Interviewer: The target is inosine/xanthosine triphosphatase from Sordariales, possibly one domain of it: MAPPQDNSNPPLPTSSSEGDPPTPITAMTTPKTILVASTNPVKIRAAERALARMFPGVAHTARGLSVPSGVPDQPFSDATTLLGARNRAEGARAADPEGADYWVGIEGGVDDDPQDGELLRSFAWVVVLDREEKTKMGRARTATYYLPGETAELVRGGMELGRADEVVFGRVNSKQKNGSVGLLTGDVIDRGGYYEEAVVLALIPFRNRGLTF

The starting design is a 63-residue minibinder: MSPGNRERAAELEAQKEDLVDQYFALVARRQAGEVTPEQYREQLSALLAKMKVVRLGLEALAQ

Structure prediction before any mutation:
């Protein structure tokens, strides 16, 4: 965005600013960059907020990049969901290995309850990679919650969770990016906060670099 | 899979696709105000019961 212009003229003359005392240096507050493997604004903002909370006093700026998960669109298992999140984080880093300080992958998934196979559980995995310790991986899962039987039947029949929510709640067009967790809790826990807490937990290794992870 | 099981699976897959179309037709009627919330719940419940039978049938054939 070039403000046109008149600013394009060199401060030929009135660059008297050049003789002023140095302005305070903001180098100590140089922003860290976060690349989230998604264009979903909810995921991007969740990662940005989580990093700001874990590293107060450091400015963070986040951007998104669409990256394939390498797994089915509706992962059915804990392991497949984690693999999807890992693939997204690693894919984002591969696409721009010098363009960020952190790379974040977030993948939602479902699996059967281990004790009652009629029940279907919902969660998301988060994987965080950082520039400084390239072989280290931060990972965490959101809290797990149970889907209604109506939603579970649709999902087991092959429907993606967001579409199943439309059927269960009787509306085709979802304007809110709440996901099942926001819809089912009436936004007591919205999707952004749901992801944000998992990103906070995934950052534990990078806030505790003297400990072994 | 035997030829008979393959034919049965194809029938069940067609039924599943028809039920998916019916789900979204019902959603559209709800959004258009053509069914009450109570009617929506009742009709959705009936479709889900049919889908469960179809899904379990497909799962049994895949065993």
């Amino acid at each position: 965005m070039a403000p046109p212009q008149d600013n394009s003229n060199p401060p030929l003359p009135t660059s008297s600013s050049e003789g002023d005392p140095p302005t305070p240096i903001t180098a100590m507050t140089t922003p860290k960059t976060i690349l989230v493997a998604s264009t979903n604004p909810v995921k991007i903002r969740a990662a940005e907020r989580a990093l700001a909370r874990m590293f107060p006093g450091v400015a963070h700026t986040a951007r998104g990049l669409s990256v394939p998960s390498g797994v089915p669109d509706q992962p059915f298992s804990d392991a497949t969901t984690l693999l999807g999140a890992r693939n997204r984080a690693e894919g984002a880093r591969a696409a721009d290995p010098e363009g960020a300080d952190y790379w974040v992958g977030i993948e939602g998934g479902v699996d059967d309850d281990p004790q009652d196979g009629e029940l279907l559980r919902s969660f998301a995995w988060v994987v965080v990679l950082d520039r400084e310790e390239k072989t280290k991986m931060g990972r965490a899962r959101t809290a797990t919650y149970y889907l209604p039987g109506e939603t579970a039947e649709l999902v087991r029949g092959g429907m993606e969770l967001g579409r199943a929510d439309e059927v269960v709640f009787g509306r085709v067009n979802s304007k809110q990016k709440n996901g099942s967790v926001g819809l089912l809790t009436g936004d007591v826990i919205d999707r952004g906060g749901y992801y944000e807490e998992a990103v906070v937990l995934a950052l534990i290794p990078f806030r505790n670099r003297g400990l072994t992870f | 899979m035997s030829p008979g099981n393959r034919e049965r699976a194809a029938e069940l897959e067609a039924q599943k696709e028809d039920l998916v179309d019916q789900y979204f037709a019902l959603v559209a009627r709800r959004q258009a105000g053509e069914v009450t919330p109570e009617q929506y719940r009742e009709q959705l419940s009936a479709l889900l019961a049919k889908m469960k039978v179809v899904r379990l049938g497909l799962e049994a054939l895949a065993q």

How does it sit?

Designer: All structures and binding effects here are computed, not measured. Two binder helices meet a mostly helical patch. Residues numbered above 100 are the target's, and the rest are the binder's.

On helix 1, Val20, Tyr23, Phe24 and Val27 cover a hydrophobic surface formed by Leu154, Met159 and Val167, while Arg30 and Gln31 reach Gly170 and Arg171. On helix 2, Tyr40 hydrogen-bonds to the Val167 backbone, Leu44 and Leu48 add packing, and Lys52 and Arg55 form salt bridges with Glu118 and Glu153. This is our working design until a mutant improves on it.

Interviewer: If Phe24Tyr and Arg55Lys were the only differences, would binding remain the same?

Designer: No, predicted binding falls sharply. Phe24 rests against Met159, Arg163 and Val167, and Arg55 pairs with Glu153. The mutant has no reliable pose, so I can only infer that a hydroxyl is costly to bury, or that the shorter lysine pairs less well.

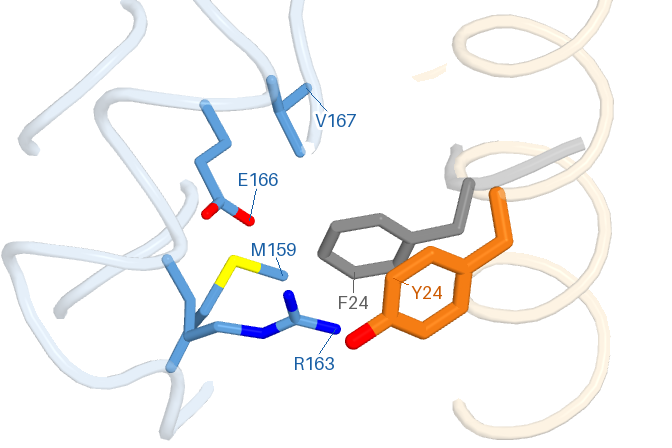
Phe24Tyr overlaid on the working design's pose, with the old side chain gray, the new one orange, and target Met159, Arg163, Glu166 and Val167 blue. Here and below, any dashes link polar atoms that lie close in one sampled model; only those that persist from model to model count as bonds in the text.

Interviewer: My colleague thinks Phe24Tyr with Leu44Val binds more poorly than the working design. Is that true?

Designer: Yes, it is predicted to bind worse. Tyr24 keeps Arg163 but loses Met159 and Val167, and the smaller Val44 only grazes Val167, which leucine sits against. Both mutations thin the hydrophobic packing, so either could be responsible.

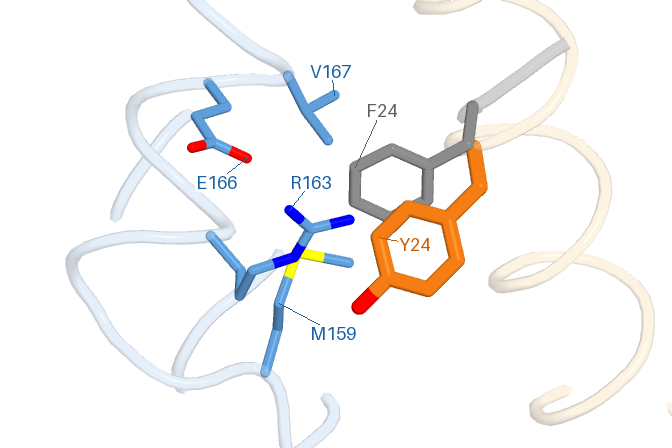
Phe24Tyr beside target Met159, Arg163, Glu166 and Val167.

Interviewer: Would Tyr23Trp with Met51Lys be preferred for engaging the target?

Designer: No, the working design is expected to bind far better. Tyr23 lies against Leu154, Met159 and Val167, while Met51 on helix 2 just brushes Glu153. The mutant cannot be placed with confidence. Tryptophan may be too bulky, or lysine may put a charge too near the hydrophobic patch.

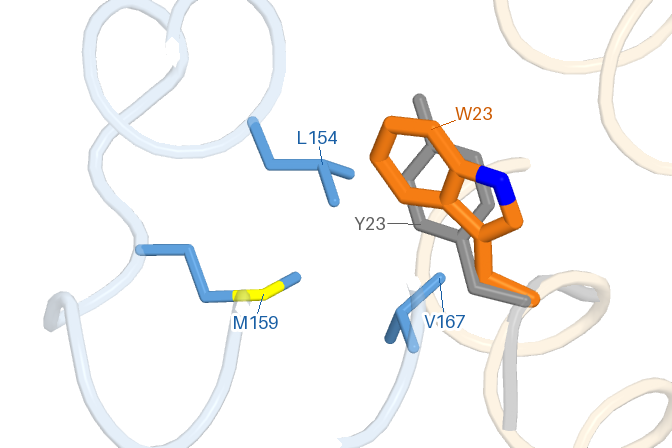
Tyr23Trp overlaid on the working design's pose, near target Leu154, Met159 and Val167.

Interviewer: Quick question: do Tyr40Asp and Arg41Phe improve binding?

Designer: No, computed binding is much worse, with no clear pose. Arg41 has no steady target contact, whereas Tyr40 bonds to the Val167 backbone and leans on Gly170. I suspect aspartate is too short to replace it, though the mutations aren't separated.

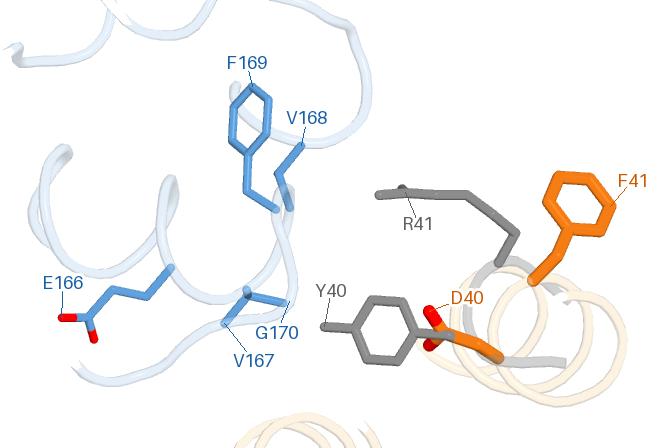
Tyr40Asp and Arg41Phe overlaid on the working design's pose, near target Glu166 through Gly170.

Interviewer: With only Phe24Tyr and Gln31Phe, would binding stay the same?

Designer: No, it is predicted to drop steeply, and the pose is uncertain. Besides adding the hydroxyl at position 24, this replaces a polar glutamine against Arg171 with a rigid ring, which may fit that edge poorly.

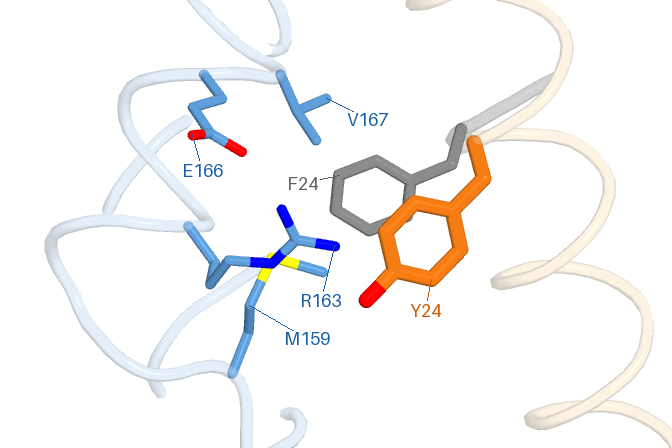
Phe24Tyr overlaid on the working design's pose, near target Met159, Arg163 and Val167.

Interviewer: Is my colleague right that Arg30Ile with Leu48Tyr weakens binding?

Designer: Yes, greatly, in the prediction. Arg30 touches Gly170, and Leu48 nestles among Glu150, Glu153 and Leu154. No dependable pose emerges, but tyrosine could crowd that space, and isoleucine lacks arginine's reach.

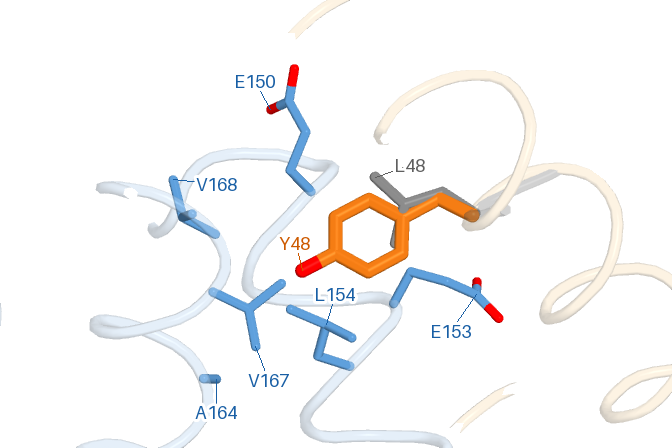
Leu48Tyr overlaid on the working design's pose, near target Glu150, Glu153, Leu154 and Val167.

Interviewer: Would you choose Val20Phe with Arg55Asn over the working design?

Designer: No, modelled binding is far weaker, and the placement is unresolved. Val20 meets Met159, where a ring may not fit. Neutral asparagine would relieve the like-charge encounter between Arg55 and Arg156, but cannot form the salt bridge with Glu153.

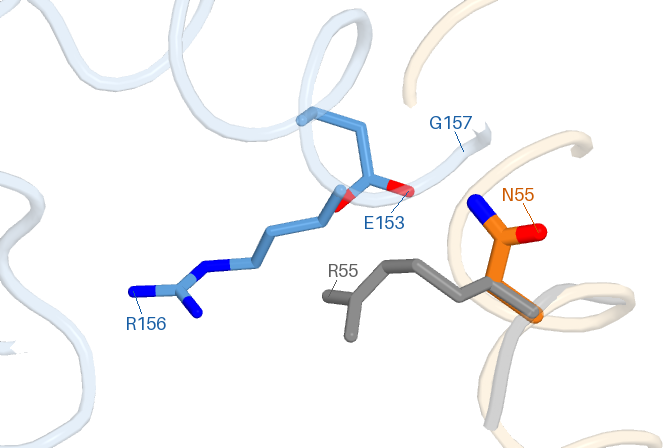
Arg55Asn overlaid on the working design's pose, near target Glu153, Arg156 and Gly157.

Interviewer: Does Gln31Glu with Tyr40Lys bind better?

Designer: No, it is predicted to bind much worse, without a trustworthy pose. Glutamate could in principle pair with Arg171. However, lysine removes the ring and hydroxyl with which Tyr40 meets Gly170 and Val167, which may outweigh any benefit.

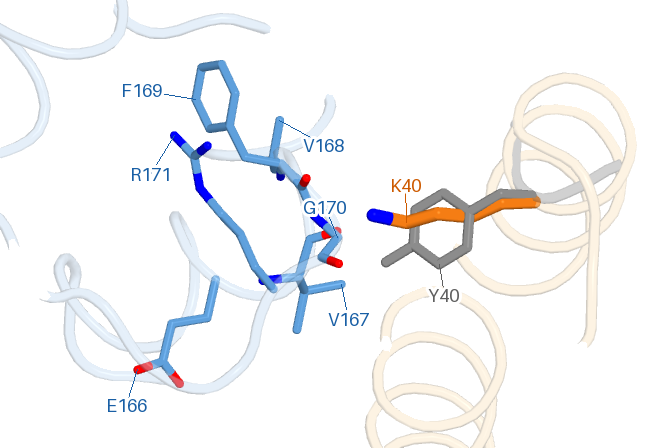
Tyr40Lys overlaid on the working design's pose, near target Glu166 through Arg171.

Interviewer: Would Phe24Gln and Tyr40Phe leave binding unchanged?

Designer: No, expected binding decreases greatly, and no convincing pose remains. Glutamine puts a polar group where Phe24 covers Met159 and Val167, while Phe40 lacks the hydroxyl for the backbone hydrogen bond. Either loss might be enough.

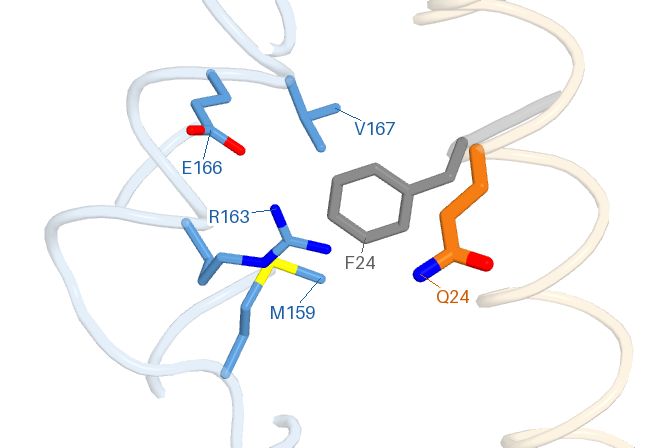
Phe24Gln overlaid on the working design's pose, near target Met159, Arg163 and Val167.

Interviewer: My colleague expects poorer binding from Lys16Phe with Phe24Tyr. What is your opinion?

Designer: The prediction agrees, by a wide margin. Lys16 on helix 1 only skims Gly157, and the mutant's contacts can't be established. Every mutant containing Tyr24 fares worse, which casts suspicion on the hydroxyl, although it always comes with another mutation.

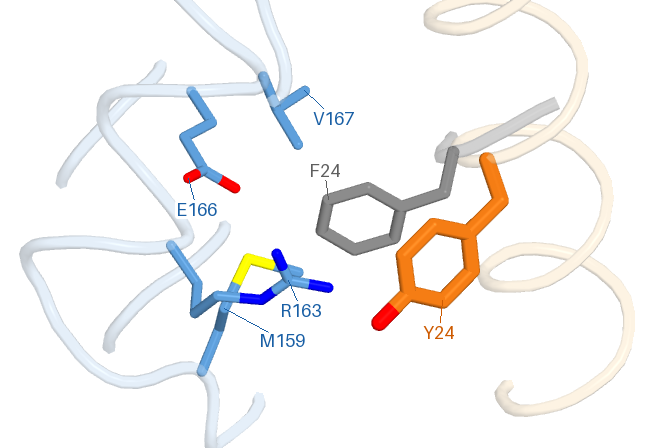
Phe24Tyr overlaid on the working design's pose, near target Met159, Arg163 and Val167.

Interviewer: Would Tyr23Leu with Gln31Glu be preferred over the working design?

Designer: Yes, it is predicted to bind better, and both mutations enter the working design. Glu31 stays against Arg171 and adds a salt bridge to it. Leu23 keeps Val167 but gives up Leu154 and Met159. Elsewhere, Arg30 gains hydrogen bonds to the backbones of Glu166 and Val167, while Val27 loses its packing with Arg171, and Tyr40 with Gly170.

The charge pair is a plausible contributor, but Glu31 also appears in the much poorer Lys40 mutant, so it guarantees nothing. The smaller leucine may help the helix settle.

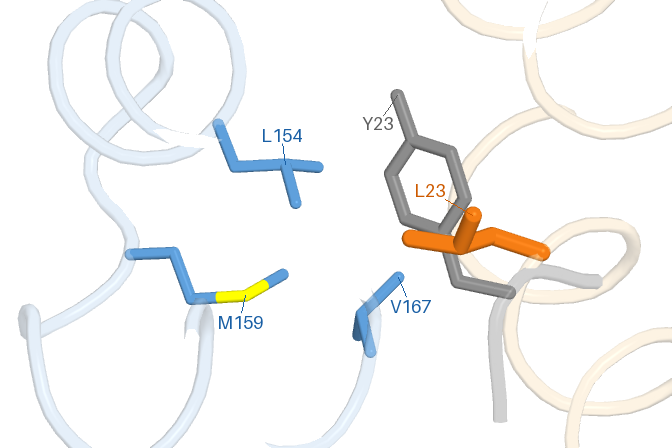
Tyr23Leu beside target Leu154, Met159 and Val167.

Interviewer: Do Phe24Gly and Lys52Ser make that design bind better?

Designer: No, computed binding is far worse, with no settled pose. Glycine removes the ring covering Met159, Arg163 and Val167, and may loosen the helix. Serine cannot reproduce the salt bridge to Glu118 made by Lys52, which also lies against Glu153.

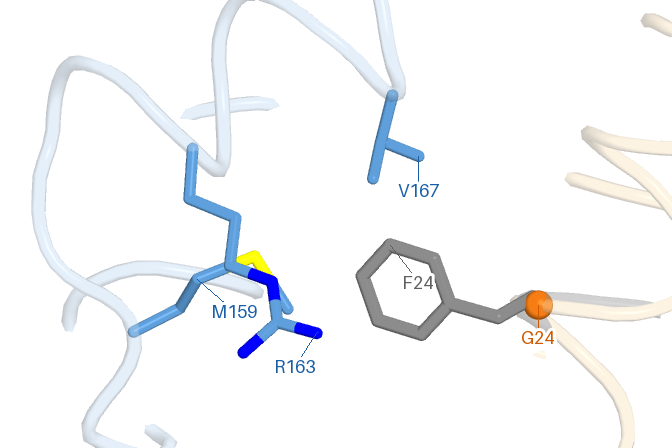
Phe24Gly overlaid on the working design's pose, near target Met159, Arg163 and Val167.

Interviewer: If Lys16Leu and Glu31Leu were the only changes, would binding hold steady?

Designer: No, predicted binding falls a long way, and the binder sits differently. In the working design, Lys16 now hydrogen-bonds to the Gly157 backbone, and Glu31 pairs with Arg171. Leu16 has no lasting contact, and Leu31 merely grazes Val168. Those polar contacts, at opposite ends of the patch, may help orient helix 1.

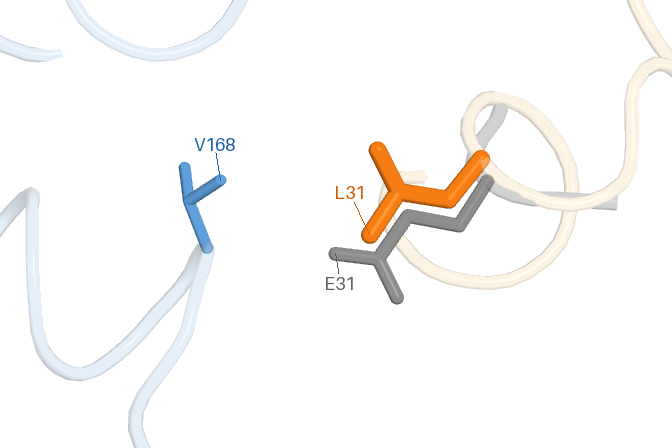
Glu31Leu near target Val168, with the working design overlaid on the mutant's pose.

Interviewer: Is it true, as my colleague thinks, that Leu48His with Arg55Asn binds more poorly?

Designer: Yes, modelled binding is much poorer, and the pose is undetermined. Histidine brings a polar ring to where Leu48 fits against Glu150, Glu153 and Leu154, and asparagine again removes the charge that pairs with Glu153. Both could weaken the hold of helix 2.

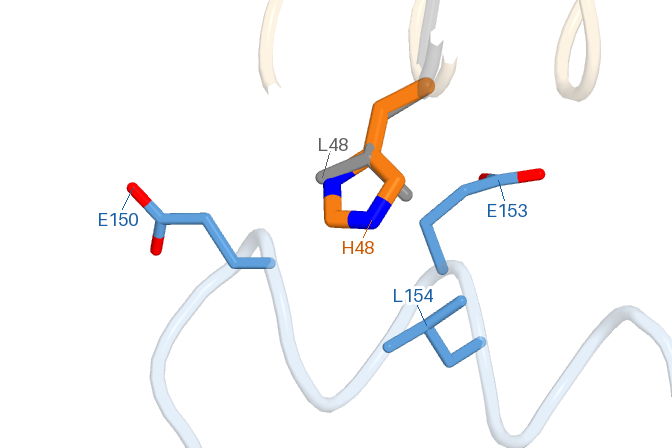
Leu48His overlaid on the working design's pose, near target Glu150, Glu153 and Leu154.

Interviewer: Would Asp21Glu with Met51Phe be the better choice for engaging the target?

Designer: Yes, predicted binding improves, and both mutations are carried forward. Met51 makes only glancing contact with Glu153 and Leu154, whereas Phe51 lies against both and Gly157. Val20 gains packing with Met159, and Arg55 with Glu153 and Gly157. In exchange, Arg30 loses its hydrogen bonds to the target backbone, and Leu48 its contact with Glu153.

The ring probably fills space that methionine leaves open. Position 21 on helix 1 has no steady target contact either way, but glutamate could help by favoring the helix.

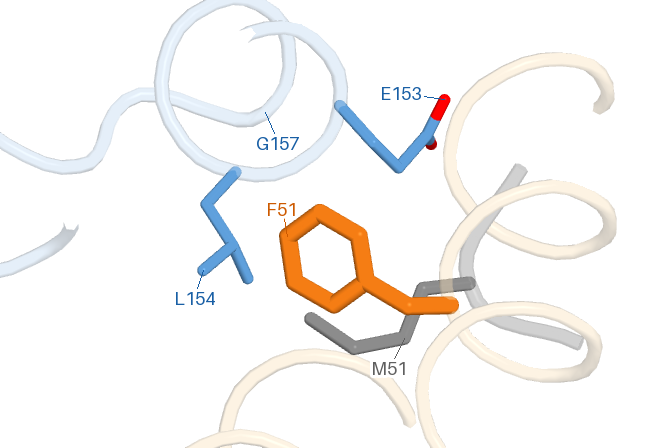
Met51Phe beside target Glu153, Leu154 and Gly157.

Interviewer: Which design is best overall?

Designer: The one carrying Asp21Glu, Tyr23Leu, Gln31Glu and Met51Phe: MSPGNRERAAELEAQKEDLVEQLFALVARREAGEVTPEQYREQLSALLAKFKVVRLGLEALAQ

It is predicted to bind far better than the start, with a confidently modelled interface. In that final structure, Glu31 still rests against Arg171, though their salt bridge is not evident, and Leu23 is not among the main contacts.

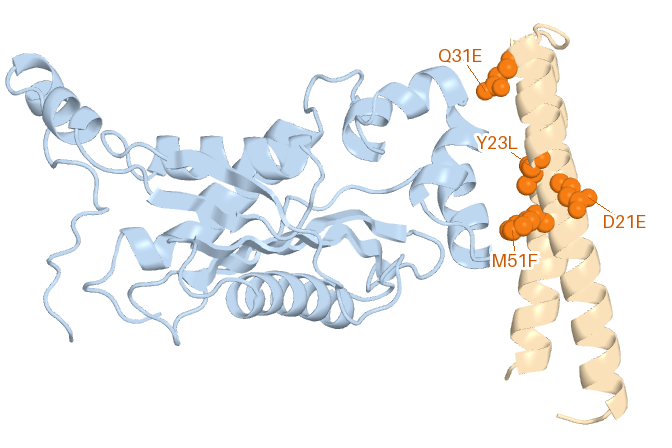
The final complex, with the target pale blue, the binder pale orange, and the side chains that differ from the start as orange spheres.

Interviewer: So what does this target want from a binder?

Designer: The predictions favor a hydrophobic center with polar edges. Val20, Phe24 and Val27 cover the target's Met159 and Val167, while Leu48 and an aromatic ring at position 51 cover Leu154. Around them, Lys16 and Tyr40 hydrogen-bond to the target backbone, positive Lys52 and Arg55 pair with Glu118 and Glu153, and glutamate at 31 faces Arg171. Leucine appears sufficient at 23.

They disfavor mutants that add polarity or remove the ring at 24, replace Tyr40, shorten Leu44, put larger rings at 20 or 23 or polar rings at 48, make 16 or 31 hydrophobic, add a charge at 51, or remove one at 52 or 55. Even lysine at 55 is doubtful. Because the mutations all come in pairs, each preference for a single position remains an inference.